# Nanobody replacements against a Bacillaceae carbohydrate-binding protein

The target is a carbohydrate-binding protein from Bacillaceae: MRYTPNNERSQTPIASDFQLHACEYSDARGVTSWQCGVGSFYPGSWIKFDNVNLSTGYNAFAVSYAATQSGSFDIRLGSPNGRLIGTVNYAPTAGWENYQWSGTPALDATAQGVHDIYIVSRAGAANLREFWFKNE

Starting nanobody, numbered sequentially rather than by an antibody scheme: DVQLVESGGGLVQAGGSLRLSCAASGFTLPVVFEYWGRQAPGKGREWVSGIRLVDGYIAYASSVKGRFTISRDNAKNTLYLQMNNLKPEDTALYYCAKLPSPGFGFLEYWGQGTQVTVSS

Co-folded model of the target and the binder:
């Protein structure tokens, strides 16, 4: 069993996984929010997060969501039509209040540093609660 | 009572066309998003195409883009789906759905559906 103590130095910094709550958007189009969730997330809708630090890049993304249909959304930089760094295709959950975690679809880890992030609906409809940016 | 009634389904050969209609009545809350979904035997529900009513934004699932056209007749409160170049993979029960406003208490109303069967 390999041991990696806390005092071991890394030659290249590794970005720590981090979470965003859907309600923390700085700007949005066509959505509603309550407590710390986002609804009315269907084609034409997007939410924006200012100045998200992607550090050295993340290779995976996850969402906590609820949906009655299949659907999809994009993760984009800079604008709702900006550089695409990932797409989440989601399956139905047990209903609008039955949140489940998606899998961990791939994210373009060459997207590094600080960006405005747009979560942009492409198909279906969903309620969104949380996002994870992950390295797996 | 809210009612959604789909019609226009049937049996058609591959390459053919059908036009589906969804007549709606009984809504007391404003509808903000309308869509067509479909369900093939033994599969989950698939979103096909939708319209956001506030600005008329239209979207299609990638599997139908370029072949299907969604439209709406506001005077008749009727949603349409023109389906061209039909494929056997399009065989499903097609249903319309409506999402009312406001954003609290996310309600979704569904029709009973109309069967579309595409023979090869």
């Amino acid at each position: 069993m390999r041991y990696t103590p806390n005092n071991e130095r890394s030659q290249t910094p590794i970005a720590s996984d981090f979470q965003l709550h859907a309600c923390e958007y700085s700007d949005a189009r066509g959505v509603t929010s309550w407590q710390c969730g986002v609804g009315s997330f269907y084609p034409g809708s997007w939410i924006k997060f200012d100045n998200v630090n992607l550090s050295t890049g993340y290779n995976a993304f996850a969402v906590s969501y609820a949906a009655t249909q299949s659907g999809s959304f994009d993760i984009r930089l800079g604008s709702p039509n900006g550089r695409l760094i990932g797409t989440v295709n989601y399956a139905p959950t047990a209903g609008w209040e039955n949140y489940q975690w998606s899998g961990t679809p791939a994210l373009d880890a060459t997207a590094q540093g600080v960006h405005d992030i747009y979560i942009v609906s492409r198909a279906g409809a969903a309620n969104l609660r949380e996002f994870w940016f992950k390295n797996e | 009572d809210v009612q959604l009634v789909e019609s226009g389904g049937g049996l058609v050969q591959a390459g053919g066309s059908l036009r589906l209609s969804c007549a709606a009545s009984g809504f007391t809350l404003p509808v903000v998003f309308e869509y067509w979904g479909r369900q093939a035997p033994g599969k989950g529900r698939e979103w096909v195409s939708g319209i956001r009513l506030v600005d008329g934004y239209i979207a299609y699932a990638s599997s139908v883009k370029g072949r299907f056209t969604i439209s709406r007749d506001n005077a008749k409160n009727t949603l349409y789906l023109q389906m061209n170049n039909l494929k056997p993979e399009d065989t499903a029960l097609y249903y319309c759905a409506k999402l009312p406003s406001p954003g609290f208490g996310f309600l979704e109303y569904w029709g009973q559906g109309t069967q579309v069967t595409v023979s090869s």

All structures and effects on binding described here are computed predictions, not laboratory measurements.

## CDR2 and the surrounding aromatic contacts

Arg52Asn + Phe104Met + Glu108Arg is expected to be a weaker binder than the parent, the best design so far, which here is the starting nanobody. In the parent, Arg52 hydrogen-bonds to target Gly44 and Ser45, Phe104 rests on target Trp34, and Glu108 hydrogen-bonds to target Thr68 and Trp96. The mutant cannot be placed reliably, so its contacts are unknown, but arginine is probably a poor substitute for a hydrogen-bond acceptor at 108.

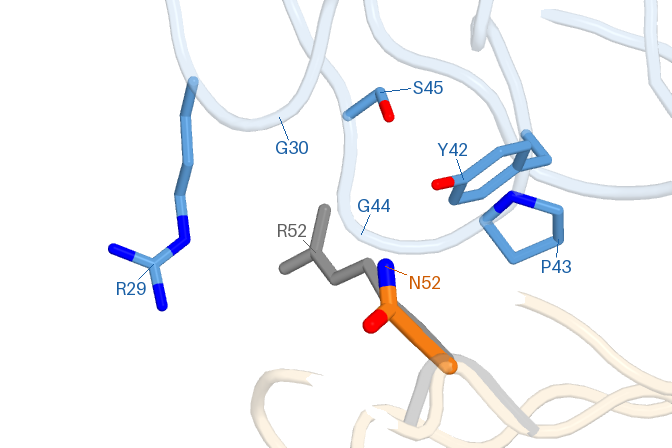
Arg52Asn on the parent's pose near target Arg29, Gly44 and Ser45, with the old side chain gray, the new one orange and target residues blue. Here and below, any dashes link polar atoms that lie close in one sampled model; the text counts only contacts that most of the models share.

Tyr35Thr + Arg52Thr + Phe106Asn is also expected to bind more weakly. Small polar groups replace two binder rings: Tyr35, which lies against target Gln69, and Phe106, which touches target Trp34 and Trp96. Lost packing is a plausible cause, though there is no dependable structure to confirm it.

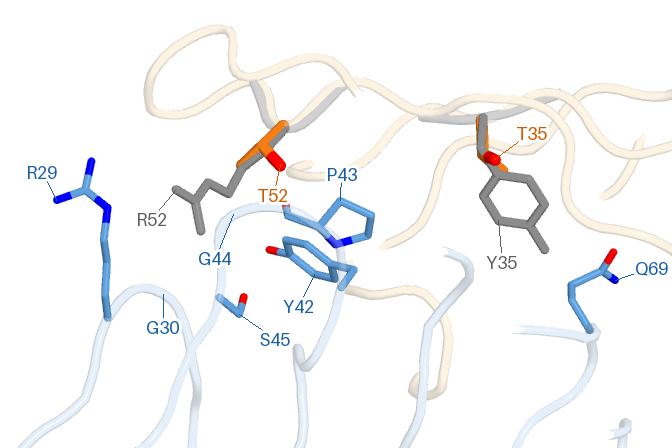
Arg52Thr and Tyr35Thr on the parent's pose, with target Tyr42, Gly44 and Gln69.

With Phe33Leu + Arg52Ile + Phe106Asn, the expectation is again a weaker binder. The parent's Phe33 sits against target Tyr42 and Pro43, and leucine keeps that position hydrophobic. Isoleucine, however, cannot make the side-chain hydrogen bonds of binder Arg52, and the ring at 106 is gone. The mutant's placement is uncertain, so these remain possible reasons only.

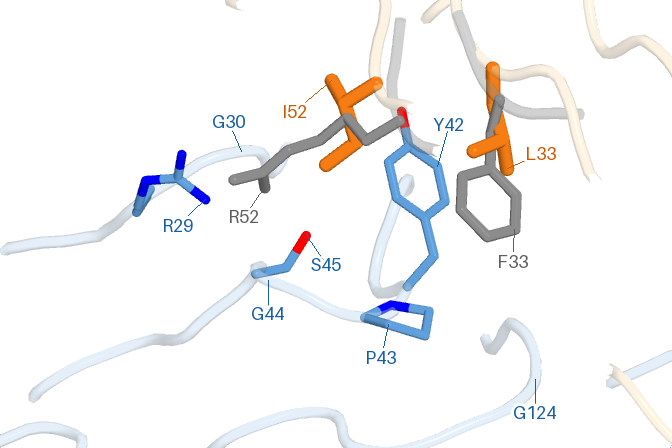
Arg52Ile and Phe33Leu beside target Tyr42, Pro43 and Gly44.

Arg52Lys + Asp55Tyr + Gly103Asp gives an expected weaker binder, with no settled position on the target. Lysine preserves the charge at 52, but tyrosine cannot form the salt bridge from binder Asp55 to target Arg29. Binder Gly103 only grazes target Thr32, and a charged side chain there may crowd the surface or restrict the loop.

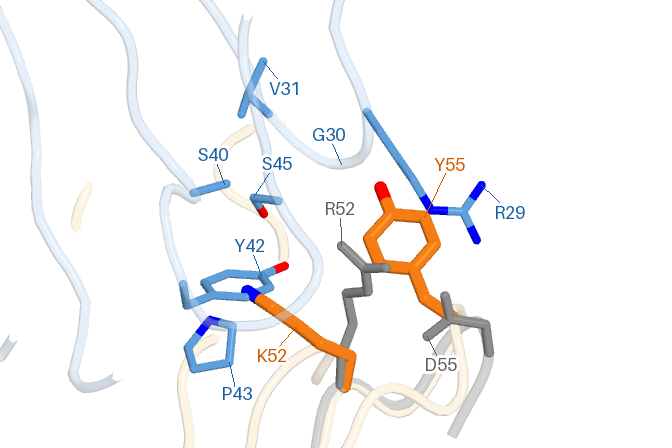
Arg52Lys and Asp55Tyr on the parent's pose, near target Arg29, Tyr42 and Ser45.

Weaker binding is expected for Phe33Trp + Tyr35Arg + Phe106Leu. It enlarges the ring beside target Tyr42 and Pro43, puts a charge beside target Gln69, and removes the ring facing target Trp34 and Trp96. Any of these could spoil the fit, and the modelled complex is too uncertain to say which.

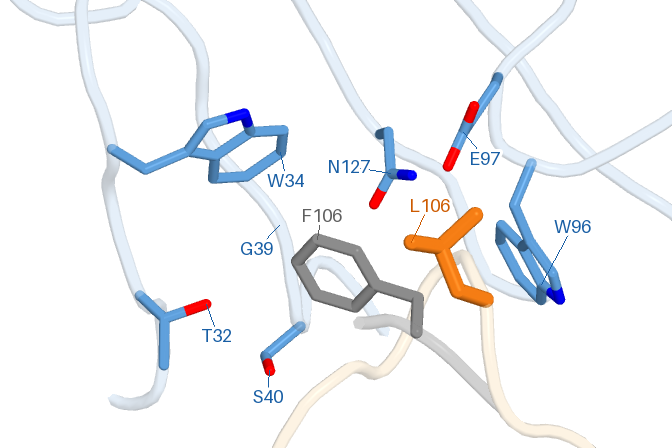
Phe106Leu on the parent's pose, with target Trp34, Trp96 and Glu97.

Phe33Leu + Arg52Asp + Asp55Glu is expected to be a weaker binder too. The parent's Arg52 lies close to target Arg29, so an acid might seem a natural way to relieve repulsion. Yet no reliable complex emerges. Aspartate cannot donate hydrogen bonds as arginine does, and lengthening binder Asp55 may misalign its salt bridge.

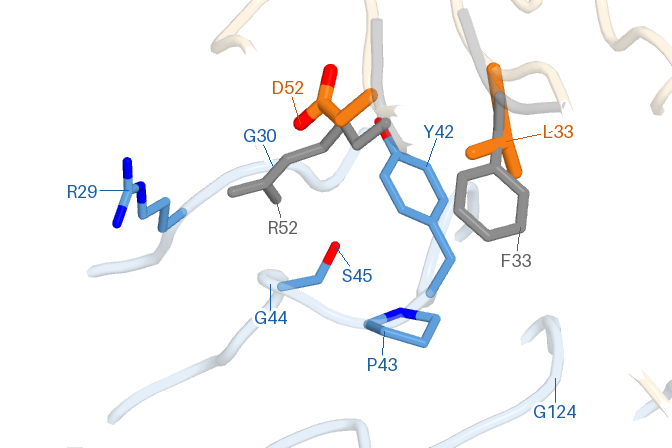
Arg52Asp and Phe33Leu near target Arg29, Tyr42 and Pro43.

For Phe33Gln + Arg52His + Leu99Gly, binding is expected to weaken, and the starting design remains the parent. Glutamine puts a polar group against target Tyr42 and Pro43, while glycine removes a side chain that brushes target Tyr42 and Trp96. The new contacts cannot be trusted, but reduced hydrophobic cover may contribute.

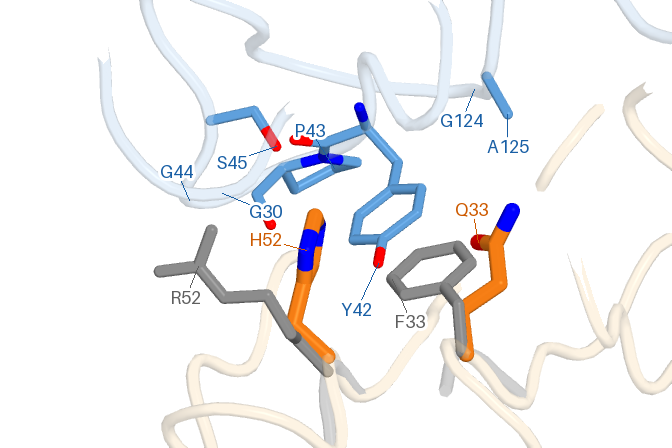
Arg52His and Phe33Gln on the parent's pose, with target Tyr42, Pro43 and Gly44.

Arg52Asn + Pro102Val + Gly105Ser is expected to be a stronger binder and becomes the parent. Binder Asn52 trades the arginine's contacts for a hydrogen bond to the backbone of target Pro43, and removes a positive charge near target Arg29. Binder Ser105 now lies against target Trp96, while position 102 has no lasting contact before or after. Binder Arg45 loses its backbone bond to target Ser70, and binder Phe106 leaves target Trp34.

Relief of repulsion and the new contacts may outweigh those losses. However, Arg52Asn also appears in the first mutant, so it cannot be credited alone.

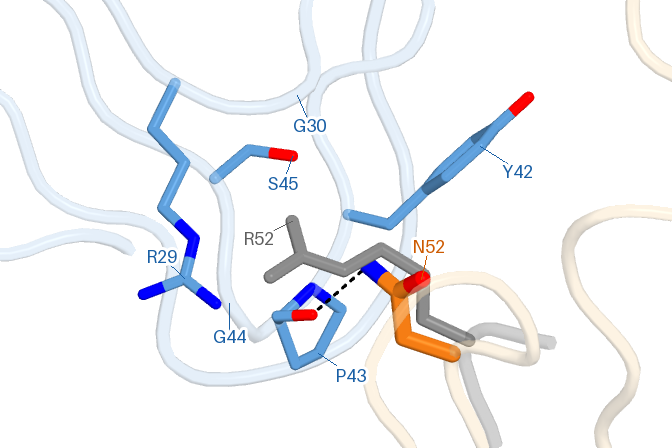
Arg52Asn beside target Arg29, Pro43 and Gly44.

## CDR3 and the target's tryptophans

Phe33Thr + Leu99Arg + Phe104Tyr is expected to be a much weaker binder than the new parent. Binder Phe33 and Leu99 both press against target Tyr42, and the replacements make that patch polar and charged. Binder Phe104, on target Trp34, gains a hydroxyl. With no credible bound arrangement, these possible costs cannot be separated.

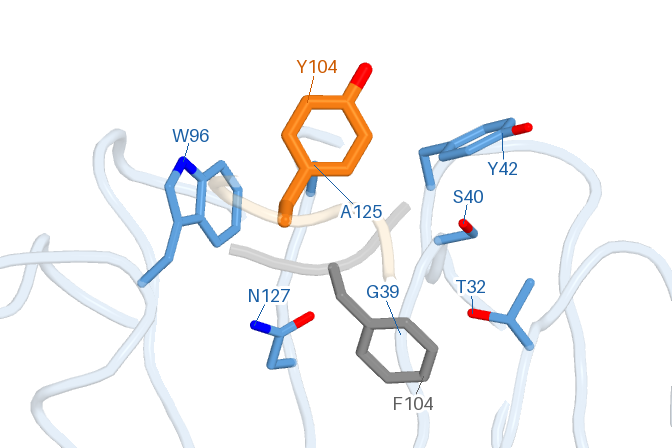
Phe104Tyr with target Thr32, Gly39, Ser40 and Asn127.

Pro30Ser + Phe33Leu + Leu107Lys is expected to be a comparable binder and is not carried forward. Binder positions 30 and 107 make no persistent contact either way, and Leu33 keeps target Tyr42 but releases Pro43. Binder Val32 now meets target Tyr42, and binder Arg45 regains its backbone bond to target Ser70. In exchange, target Trp96 loses its packing with binder Ser105 and its hydrogen bond with binder Glu108, and binder Trp110 leaves target Thr68. Gains and losses appear to balance.

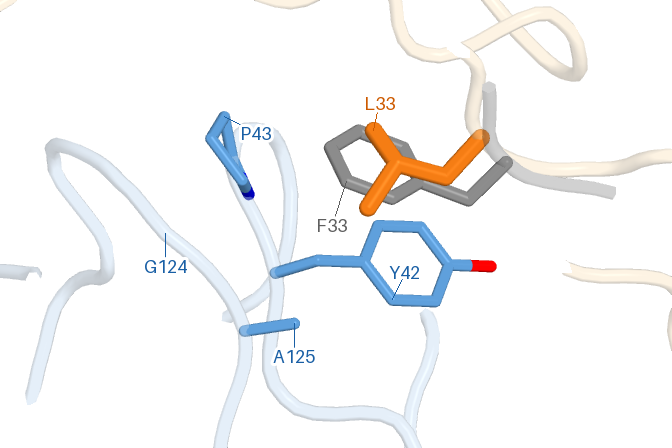
Phe33Leu beside target Tyr42 and Pro43.

A far weaker binder is expected from Leu29Gly + Asn52Ser + Ser105Asp, whose position on the target is unresolved. Serine may be too short to reproduce the bond from binder Asn52 to target Pro43, and aspartate would put a strongly hydrated charge against target Trp96. Binder Leu29 has no regular target contact, so any effect there is probably indirect.

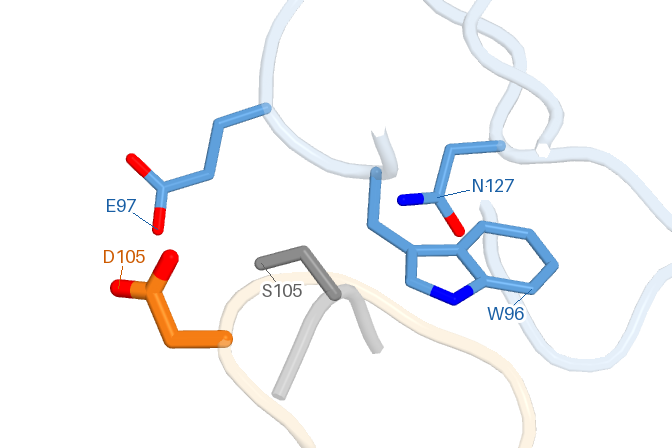
Ser105Asp near target Trp96, Glu97 and Asn127.

Asn52Ser + Ala59Ser + Phe104Tyr is likewise expected to bind much more weakly. In the parent, Asn52 hydrogen-bonds to target Pro43 and Ala59 packs against it, and serines may suit neither role. The mutant has no reliable placement. Asn52Ser and Phe104Tyr each recur in a large predicted loss, but neither is tested alone.

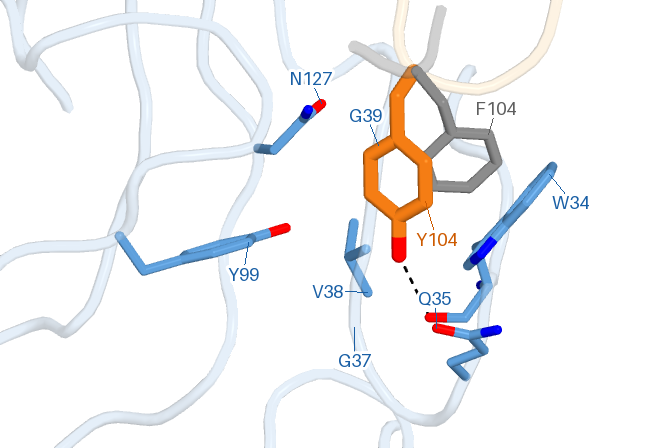
Phe104Tyr among target Trp34, Gly37, Val38, Gly39 and Asn127.

Leu99Met + Pro100Val + Glu108Val yields an expected much weaker binder. Valine cannot make the side-chain hydrogen bonds from binder Glu108 to target Thr68 and Trp96. Methionine changes the shape facing target Tyr42, and binder Pro100, though without a stable contact, may help hold the loop. These are inferences from the parent, since the mutant complex is poorly defined.

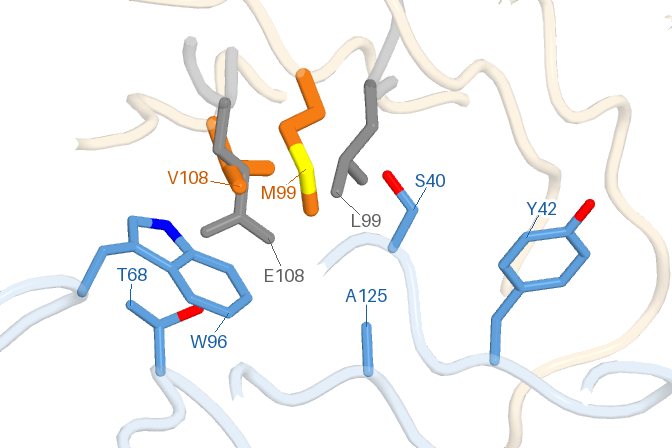
Glu108Val and Leu99Met with target Tyr42, Thr68 and Trp96.

Expected binding is also far weaker for Tyr35Lys + Ser101Thr + Phe106Asn. The parent's Ser101 has no consistent contact, and its Phe106 only skims target Glu97. That makes the loss of the binder's Tyr35 ring against target Gln69 the most visible suspect, although no trustworthy structure rules out a change in CDR3 shape.

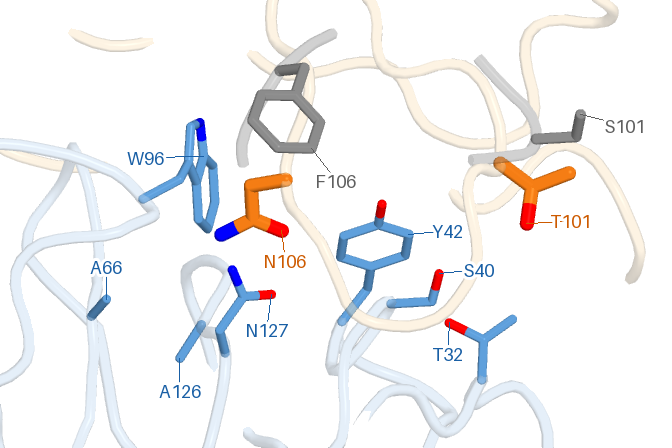
Phe106Asn and Ser101Thr on the parent's pose, near target Ser40, Tyr42 and Trp96.

## CDR1 and CDR3 around target Tyr42, Trp96 and Trp34

Phe33Leu + Ser105Gly + Glu108Asp is expected to be a weaker binder, so the parent is unchanged. Binder Asp108 keeps the hydrogen bonds to target Thr68 and Trp96 despite its shorter reach. Packing is lost between binder position 105 and target Trp96, binder position 33 and target Pro43, and binder Trp110 and target Thr68. New contacts from binder Val32, Arg45 and Phe106 to target Tyr42, Ser70 and Gly39, respectively, apparently do not compensate. Similar losses occur in the comparable mutant above, so contacts explain this outcome only partly.

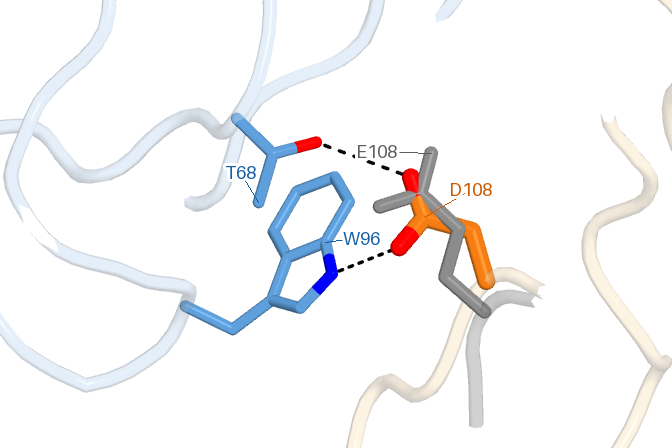
Glu108Asp beside target Thr68 and Trp96.

Val32Gly + Phe33Leu + Ser101Pro is expected to be a much stronger binder and takes over as parent. Binder Leu33 here holds both target Tyr42 and Pro43, while binder Gly32, like the valine, only grazes target Tyr42. Binder Pro101 makes light contact with target Ser40 and Tyr42. The backbone of binder Pro100 gains a hydrogen bond to target Tyr42, and binder Arg45 recovers its backbone bond to target Ser70.

Earlier mutants containing Phe33Leu bring no improvement, so context seems to matter. Smaller CDR1 side chains and a stiffer CDR3 may together let the loops settle around target Tyr42.

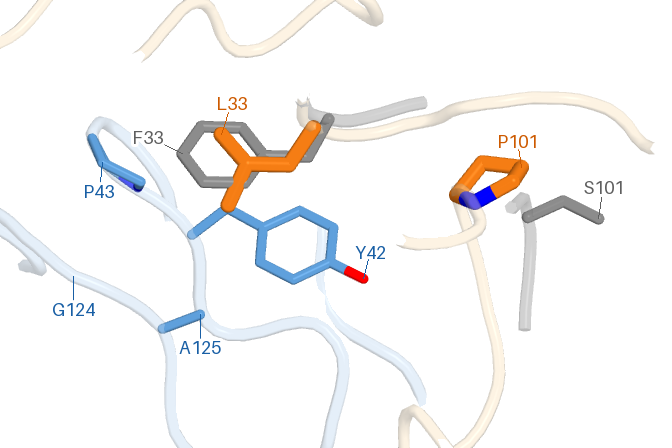
Phe33Leu and Ser101Pro with target Tyr42, Pro43, Gly124 and Ala125.

Against this parent, Tyr35Asn + Phe104Tyr + Glu108His is expected to be a much weaker binder and is not kept. The parent's Phe104 nestles among target Trp34, Gly37, Val38, Gly39 and Asn127, where an added hydroxyl may not fit. The mutant also gives up the ring on target Gln69 and the carboxylate bonded to target Thr68 and Trp96. Its own contacts cannot be assigned with confidence.

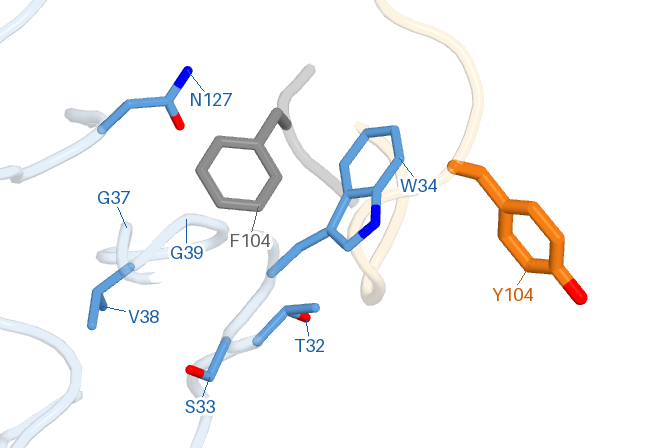
Phe104Tyr on the parent's pose, with target Trp34, Gly37, Val38, Gly39 and Asn127.

## The whole interface

The best design overall carries Val32Gly + Phe33Leu + Arg52Asn + Ser101Pro + Pro102Val + Gly105Ser. It is expected to be a much stronger binder than the start, though its modelled interface is only moderately confident.

Its sequence: DVQLVESGGGLVQAGGSLRLSCAASGFTLPVGLEYWGRQAPGKGREWVSGINLVDGYIAYASSVKGRFTISRDNAKNTLYLQMNNLKPEDTALYYCAKLPPVGFSFLEYWGQGTQVTVSS

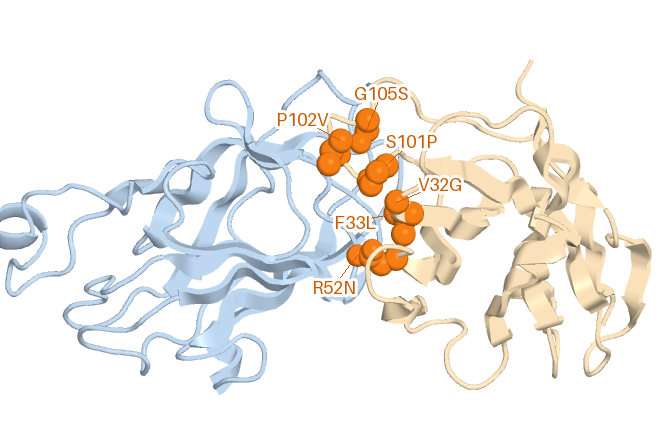
The final complex, with the target pale blue, the binder pale orange and side chains that differ from the start as orange spheres.

Around target Tyr42 and Pro43, the predictions favor hydrophobic cover from binder Leu33, Tyr57, Ala59 and Leu99. Beside that patch they favor a neutral hydrogen-bond donor, asparagine, at binder position 52, and aspartate at 55 to pair with target Arg29. Binder Gly32 and Pro101 may help through loop shape.

In CDR3, they favor Phe104 against target Trp34, a small uncharged Ser105 against target Trp96, and an acid at 108, glutamate in the best design, for target Thr68 and Trp96. The backbones of binder Pro100 and Gly103 add hydrogen bonds, and binder Phe106 rests on target Glu97. Binder Tyr35 and framework residues Arg45, Trp47, Tyr95 and Trp110 surround target Gln69, although no mutant tests the framework.

The predictions disfavor combinations that put polar side chains at binder position 33, remove the rings at 35 or 106, add a hydroxyl at 104, introduce charge at 99 or 105, or remove the acid at 55 or 108. Because every mutant changes several residues, each preference for a single position remains an inference.